A minibinder for a DUF3574 domain-containing protein

A lone phenylalanine sits in a site otherwise rich in lysine, arginine and polar side chains. The site belongs to our target, a DUF3574 domain-containing protein from Actinomycetes. All the structures and binding effects here come from calculation, not experiment.

The target sequence: MLTRKTRSRIVASAAVLAVAAGTPQAYAALDGRPTPSSQAKSATVARGKPYINTRLYFGTGRPDGKPPVSDKQFLTFVDKHVTPKFPSGLTIQRGRGQWRDQDGRIGREGSYELSVLYPVSEARVHDADIEKIRSTYKRIFDQESVLRTDDNERADF

The starting binder, 85 residues long: SSSLLDFDLDFLPYPDEDFSKEKQEELKKAFNEYSKVLSEDEMDEVFDIAKEFFLGLMDQDKKMSDEKFRKLMDKLRKYVEEKRQ

The predicted pose of the binder on its target:
């Protein structure tokens, strides 16, 4: 029975990277103190209310020859650990993660993007919910990371 | 360790309707008893055995029936018995 030599750390952090090529606003920091006007007000009437859109990227590869996370396992995880915290809804999309490992080889795995929207006024509570979701997924499915991105958006329901 | 005495089942991937409260309590009780005689690394293996059992049931679209639960409990007990020898 041949083992892979290092089993290594190739685990996982292989979530699809949604690269936001954001332009930083630096700000500055001209005097080390934030200014009240560091965010310009919108010049036009904006539809919707202020929300945060959190996206989580879940890899499905598992170490040590374990079978990858199946659709049924993933959706059961969402039903149990995610949907109860976000009863207004969430969106799941299936994707593929790819990366280049230390040896220059292309790794790949199935992945899931999960998106939730919640009011900015509830951000503290949902931050805790999201961090618990990330840690629970990592523990169940032997993952090193679950990528999280947060965007401020206006949403109209 | 004290956190093992208050085992939560969040790391087991199961639908609540497929895993009765009575079975959950029996499993927690067994984990508490095993934690008294196993090392922390050995308990991690006990948890992994249980986790992989549940993941397998989900892939097969099978419920945690009484028969499957007895099989899980027997598997855990055999592991513990092997480590105590």

The binder meets the site with its N-terminal loop and second helix. Each step changes binder residues in the baseline, the best design so far, and is judged against it.

We begin with Leu9Phe/Asp48Asn/Glu52Asp/Asp59Pro. Leu9 grazes the target's Lys80, Asp48 and Glu52 form salt bridges with its Lys66, Glu52 also with Arg62, and Asp59 hydrogen-bonds to its Ser70 and Gln73. Predicted binding is reduced. No reliable pose emerges, so lost charge and a proline in the helix are only suspects.

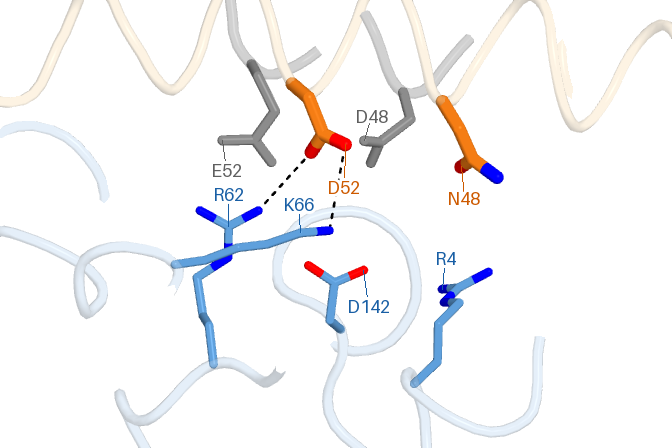
Glu52Asp and Asp48Asn with the target's Arg62, Lys66 and Asp142; in close-ups, old side chains are gray, new ones orange and target residues blue. Dashes in these pictures mark polar contacts in a single prediction; the text follows the consensus of the predictions, so the two can differ.

Next is Phe11Val, at a loop residue resting on the target's Arg139. The modelled interface improves, and this becomes the baseline. The binder shifts: valine lies against the target's Thr136 and Ile140, while the binder's Asp44, Phe47 and Asp48 engage Arg139. A smaller hydrophobic group probably lets the loop settle differently.

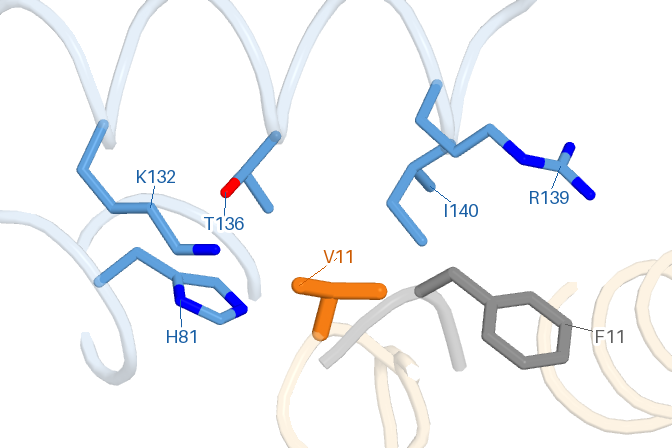
Phe11Val with the target's Thr136, Arg139 and Ile140.

In Pro15Arg/Met58Ile, the proline has no lasting contact, and the methionine lies on the target's Gln73 and Thr76. This design is predicted to bind more tightly, and we keep both changes. Arg15 reaches Thr76, Ile58 adds the target's Lys72, and Val11 moves onto Arg139. Broader packing may explain the gain, though we cannot credit either change alone.

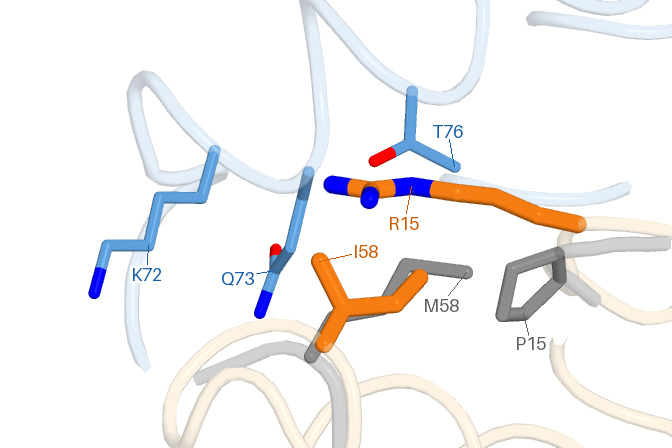
Met58Ile and Pro15Arg with the target's Lys72, Gln73 and Thr76.

Now take Asp48Glu/Leu55Met/Ile58Leu/Asp59Asn. Asp48 pairs with the target's Lys66, Leu55 sits on its Gln73 and Phe141, and Ile58 and Asp59 both contact its Lys72 and Gln73. The modelled interface deteriorates sharply. Glu48 and Met55 keep the old partners, but Leu58 loses Lys72 and Asn59 holds only Ser70, suggesting that the helix's end has loosened.

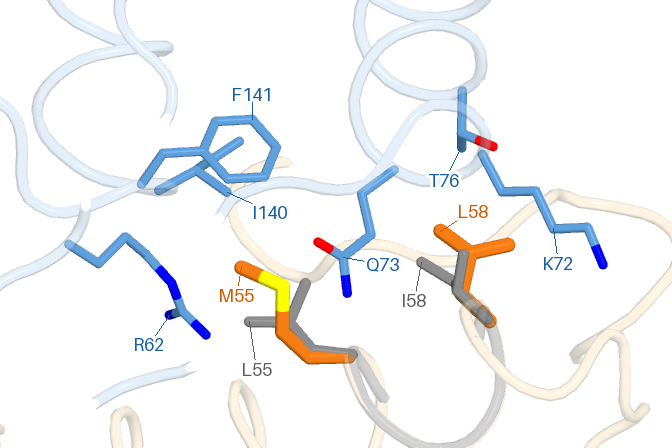
Leu55Met and Ile58Leu with the target's Lys72, Gln73, Thr76 and Phe141, the old binder overlaid on the new pose.

Consider Tyr14Ala/Arg15Gln/Asp16Asn/Glu52Asp. Tyr14's backbone hydrogen-bonds to the target's Lys80, which Asp16 brushes; Arg15 lies on its Thr76, and Glu52 bridges its Arg62 and Lys66. Predicted binding is greatly reduced. Asp52 keeps those salt bridges, whereas positions 14 to 16 almost let go and Pro13 leaves the target's Ile140. The loop is the likelier cause.

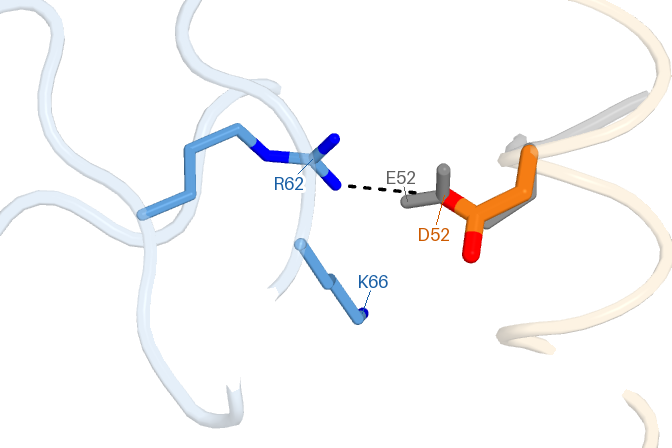
Glu52Asp with the target's Arg62 and Lys66.

Arg15Met/Leu55Glu replaces the arginine on the target's Thr76 and the leucine on its Gln73 and Phe141. The variant is predicted to bind much more weakly. Met15 moves to Lys80. Glu55 pairs with Arg62 but leaves Phe141, and the binder's Glu52 loses its salt bridges. The new acid may merely compete with its neighbour while giving up hydrophobic packing.

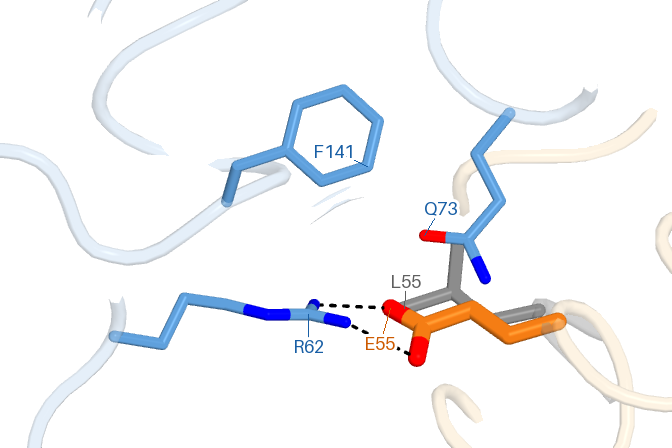
Leu55Glu with the target's Arg62, Gln73 and Phe141.

With Tyr14Ser/Glu52Asn, we alter the residue whose backbone holds the target's Lys80 and the acid bridging its Arg62 and Lys66. Here the modelled interface deteriorates badly. In a shifted pose, Ser14 only leans on Lys80, and Asn52 only hydrogen-bonds to Arg62. Both the disturbed loop and the missing charge could contribute.

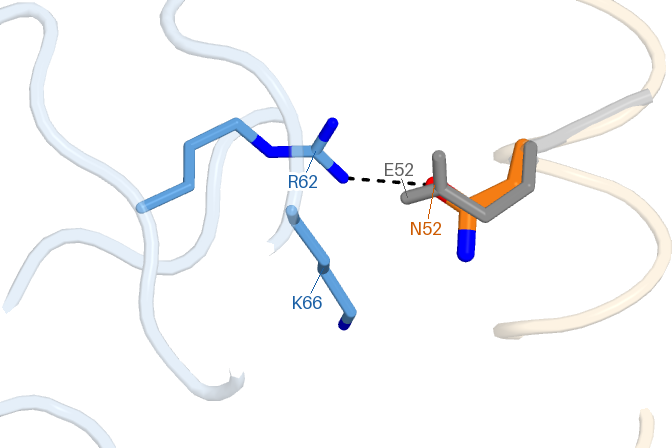
Glu52Asn with the target's Arg62 and Lys66, the old binder overlaid on the new pose.

Leu76Met concerns a residue in the binder's third helix with no stable target contact. Predicted binding is essentially unchanged, so the baseline stays. Methionine makes no contact either, and the contacts that rearrange elsewhere apparently matter little overall.

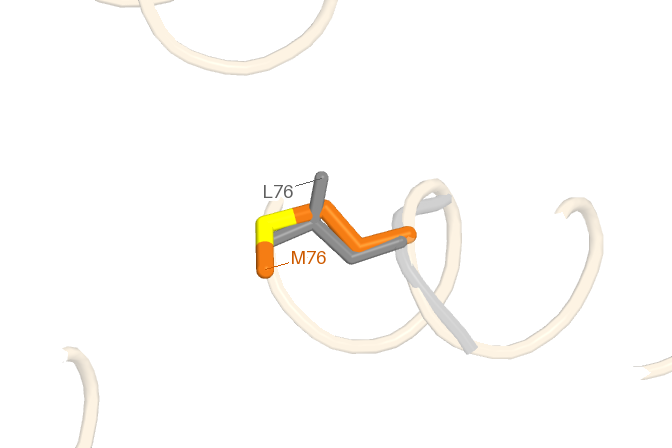
Leu76Met, with no target residue near enough to draw.

Then comes Leu55His. The leucine packs against the target's Gln73 and Phe141, and its backbone hydrogen-bonds to Gln73. The variant is predicted to bind about as tightly, and we retain leucine. Histidine loses the hydrogen bond but touches both residues, so its ring seems an adequate packing substitute.

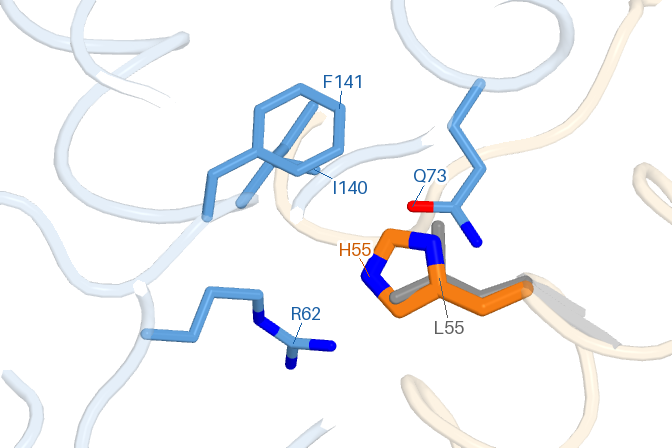
Leu55His with the target's Gln73 and Phe141.

We turn to Val11Asp/Lys21Glu/Leu55Ile/Asp59Pro. Val11 rests on the target's Arg139, Lys21 has no regular partner, Leu55 covers Gln73 and Phe141, and Asp59 bonds to Ser70, Lys72 and Gln73. Predicted binding is reduced severely. The pose moves, Asp11 pairs with the target's Lys132, and Ile55 keeps Phe141, but Pro59 merely skims Lys72. Proline lacks both a carboxylate and a backbone NH, which plausibly accounts for part of the loss.

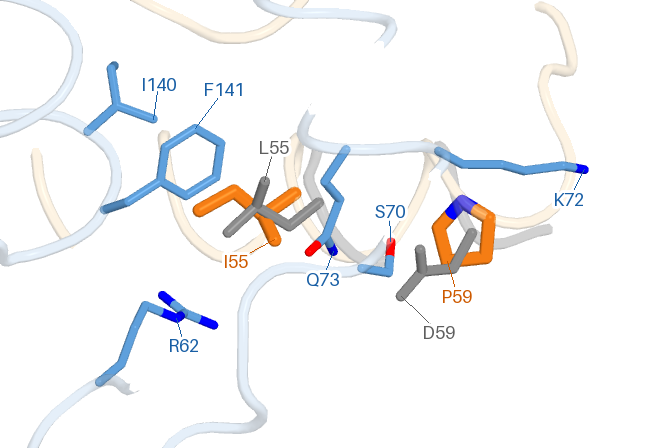
Leu55Ile and Asp59Pro with the target's Ser70, Lys72, Gln73 and Phe141.

Leu55Asn again replaces the leucine on the target's Gln73 and Phe141. This binder is predicted to bind more weakly. Asparagine touches Gln73 but not Phe141. The other contacts rearrange much as they do with histidine, so the comparison points to packing on Phe141 as the difference.

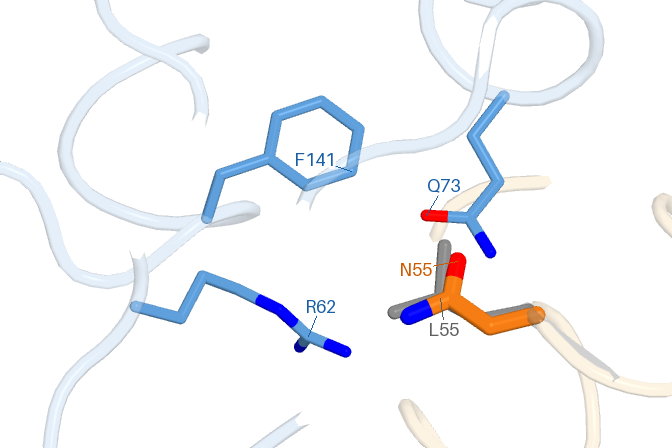
Leu55Asn with the target's Gln73 and Phe141.

Now we try Tyr14Ala/Arg15Tyr/Lys51Asn/Leu55Val. Tyr14, Arg15 and Leu55 contact the target's Lys80, Thr76 and Phe141, respectively, while Lys51 lies on its Ile140 and pairs with its Asp142. The modelled interface deteriorates greatly. As the binder shifts, Ala14 loses the hydrogen bond and Tyr15 moves to Lys80. Asn51 keeps Ile140 without the salt bridge, and Val55 misses Phe141. These shorter helix side chains probably share the blame.

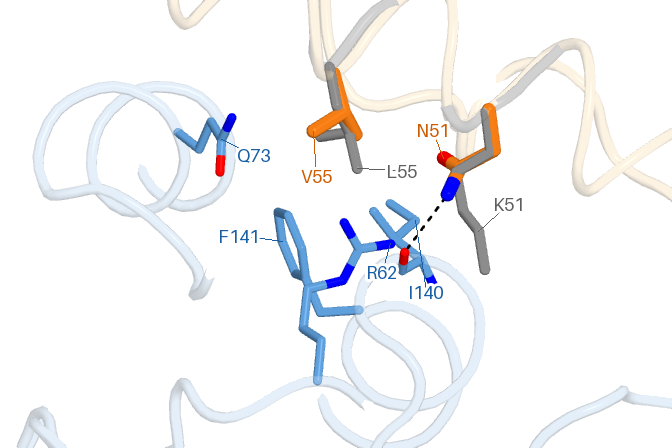
Lys51Asn and Leu55Val with the target's Ile140 and Phe141, the old binder overlaid on the new pose.

In Pro13Ile/Asp61Met, the proline sits against the target's Ile140 and the aspartate forms a salt bridge with its Lys72. Much weaker binding is predicted. Without a dependable pose, we can only suggest a floppier loop or the lost charge pair.

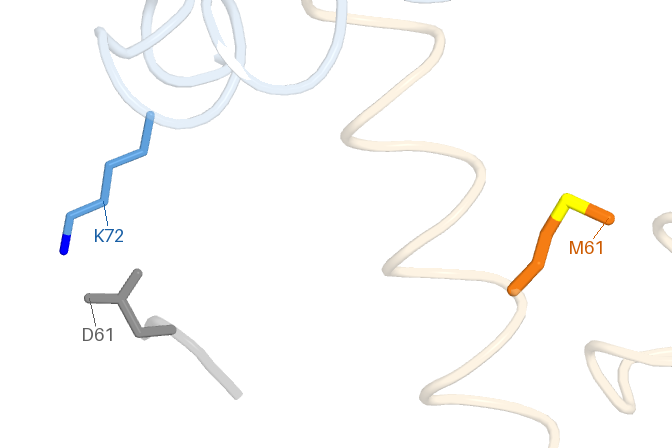
Asp61Met with the target's Lys72, the variant overlaid on the earlier pose.

Tyr14Phe/Arg15Tyr/Glu52Pro/Leu55Val involves residues whose target partners include Lys80, Thr76, Arg62 and Phe141, in that order. Predicted binding is strongly reduced. The pose is too uncertain to read, although proline at 52 removes a charge and could distort the helix.

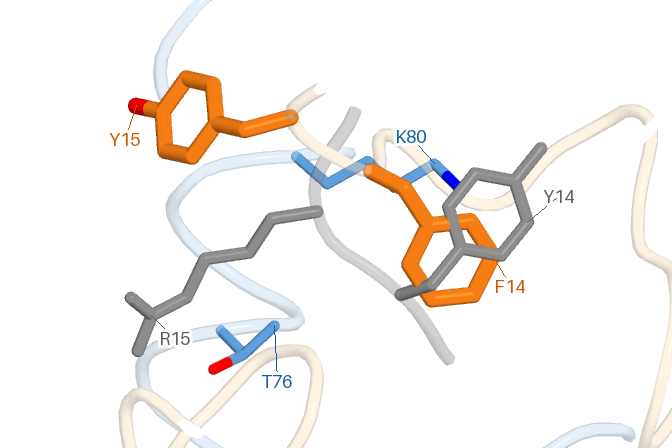
Arg15Tyr and Tyr14Phe with the target's Thr76 and Lys80, the variant overlaid on the earlier pose.

Next we have Arg15Pro/Ile58Met/Arg70Gln/Glu82Lys. Arg15 touches the target's Thr76, Ile58 its Lys72, Gln73 and Thr76, and the other two have no steady partners. The modelled interface deteriorates. The pose shifts, and although Pro15 still touches Thr76, Met58 loses Lys72. Positions 15 and 58 are back to their starting residues, so the result supports the earlier paired gain.

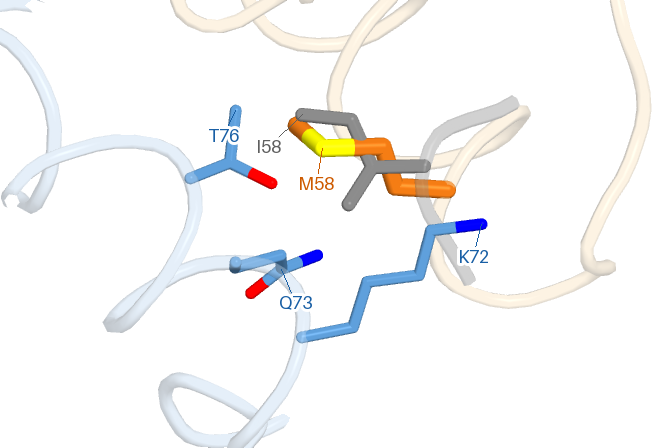
Ile58Met with the target's Lys72, Gln73 and Thr76.

Phe19Leu/Phe47Val/Gly56Asn/Glu82Lys changes four residues without persistent target contacts in the baseline. Predicted binding is improved, and all four are carried forward. None of the new side chains engages the target, but the pose adjusts: the binder's Asp8 pairs with Arg139, Tyr14 packs against Lys80, and Asp16 pairs with that lysine. The effect seems indirect, and the contacts do not reveal which change causes it.

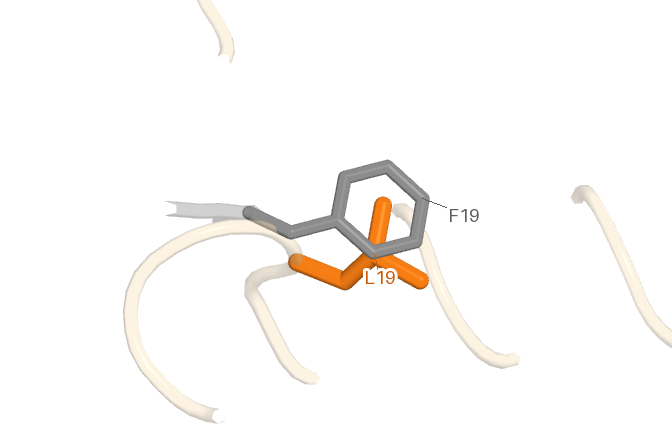
Phe19Leu, with no target residue near enough to draw.

That design, Phe11Val/Pro15Arg/Phe19Leu/Phe47Val/Gly56Asn/Met58Ile/Glu82Lys, is the best overall. It has a confidently modelled interface and is predicted to bind far more tightly than the start.

Its sequence: SSSLLDFDLDVLPYRDEDLSKEKQEELKKAFNEYSKVLSEDEMDEVVDIAKEFFLNLIDQDKKMSDEKFRKLMDKLRKYVEKKRQ

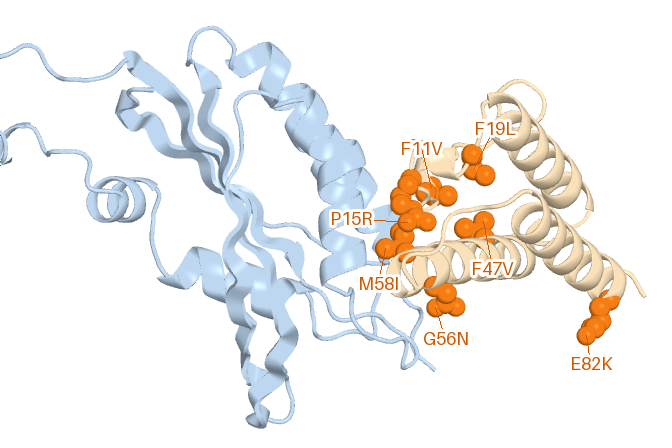
The final complex, with the target pale blue, the binder pale orange and side chains differing from the start as orange spheres.

So what does this target want? The predictions favor a hydrophobic core ringed by acids. On the binder's helix, they favor leucine or histidine at 55 against the target's Phe141, and isoleucine at 58 across its Lys72, Gln73 and Thr76. In the loop, they favor valine over phenylalanine at 11, with Pro13 on the target's Ile140, Tyr14 on its Lys80 and Arg15 on its Thr76.

Around this core, the binder's acids at 8, 10, 16, 48, 52 and 61 meet the target's Arg139, Lys132, Lys80, Lys66, Arg62 and Lys72, respectively. The binder's Lys51 answers the target's Asp142, and Asp59 hydrogen-bonds to its Ser70, Lys72 and Gln73.

The predictions argue against a small polar residue at 55 that misses Phe141. Less certainly, since these changes come only in combination, they discourage proline at 52 or 59, shrinking Tyr14, and neutralizing the charges that face the target.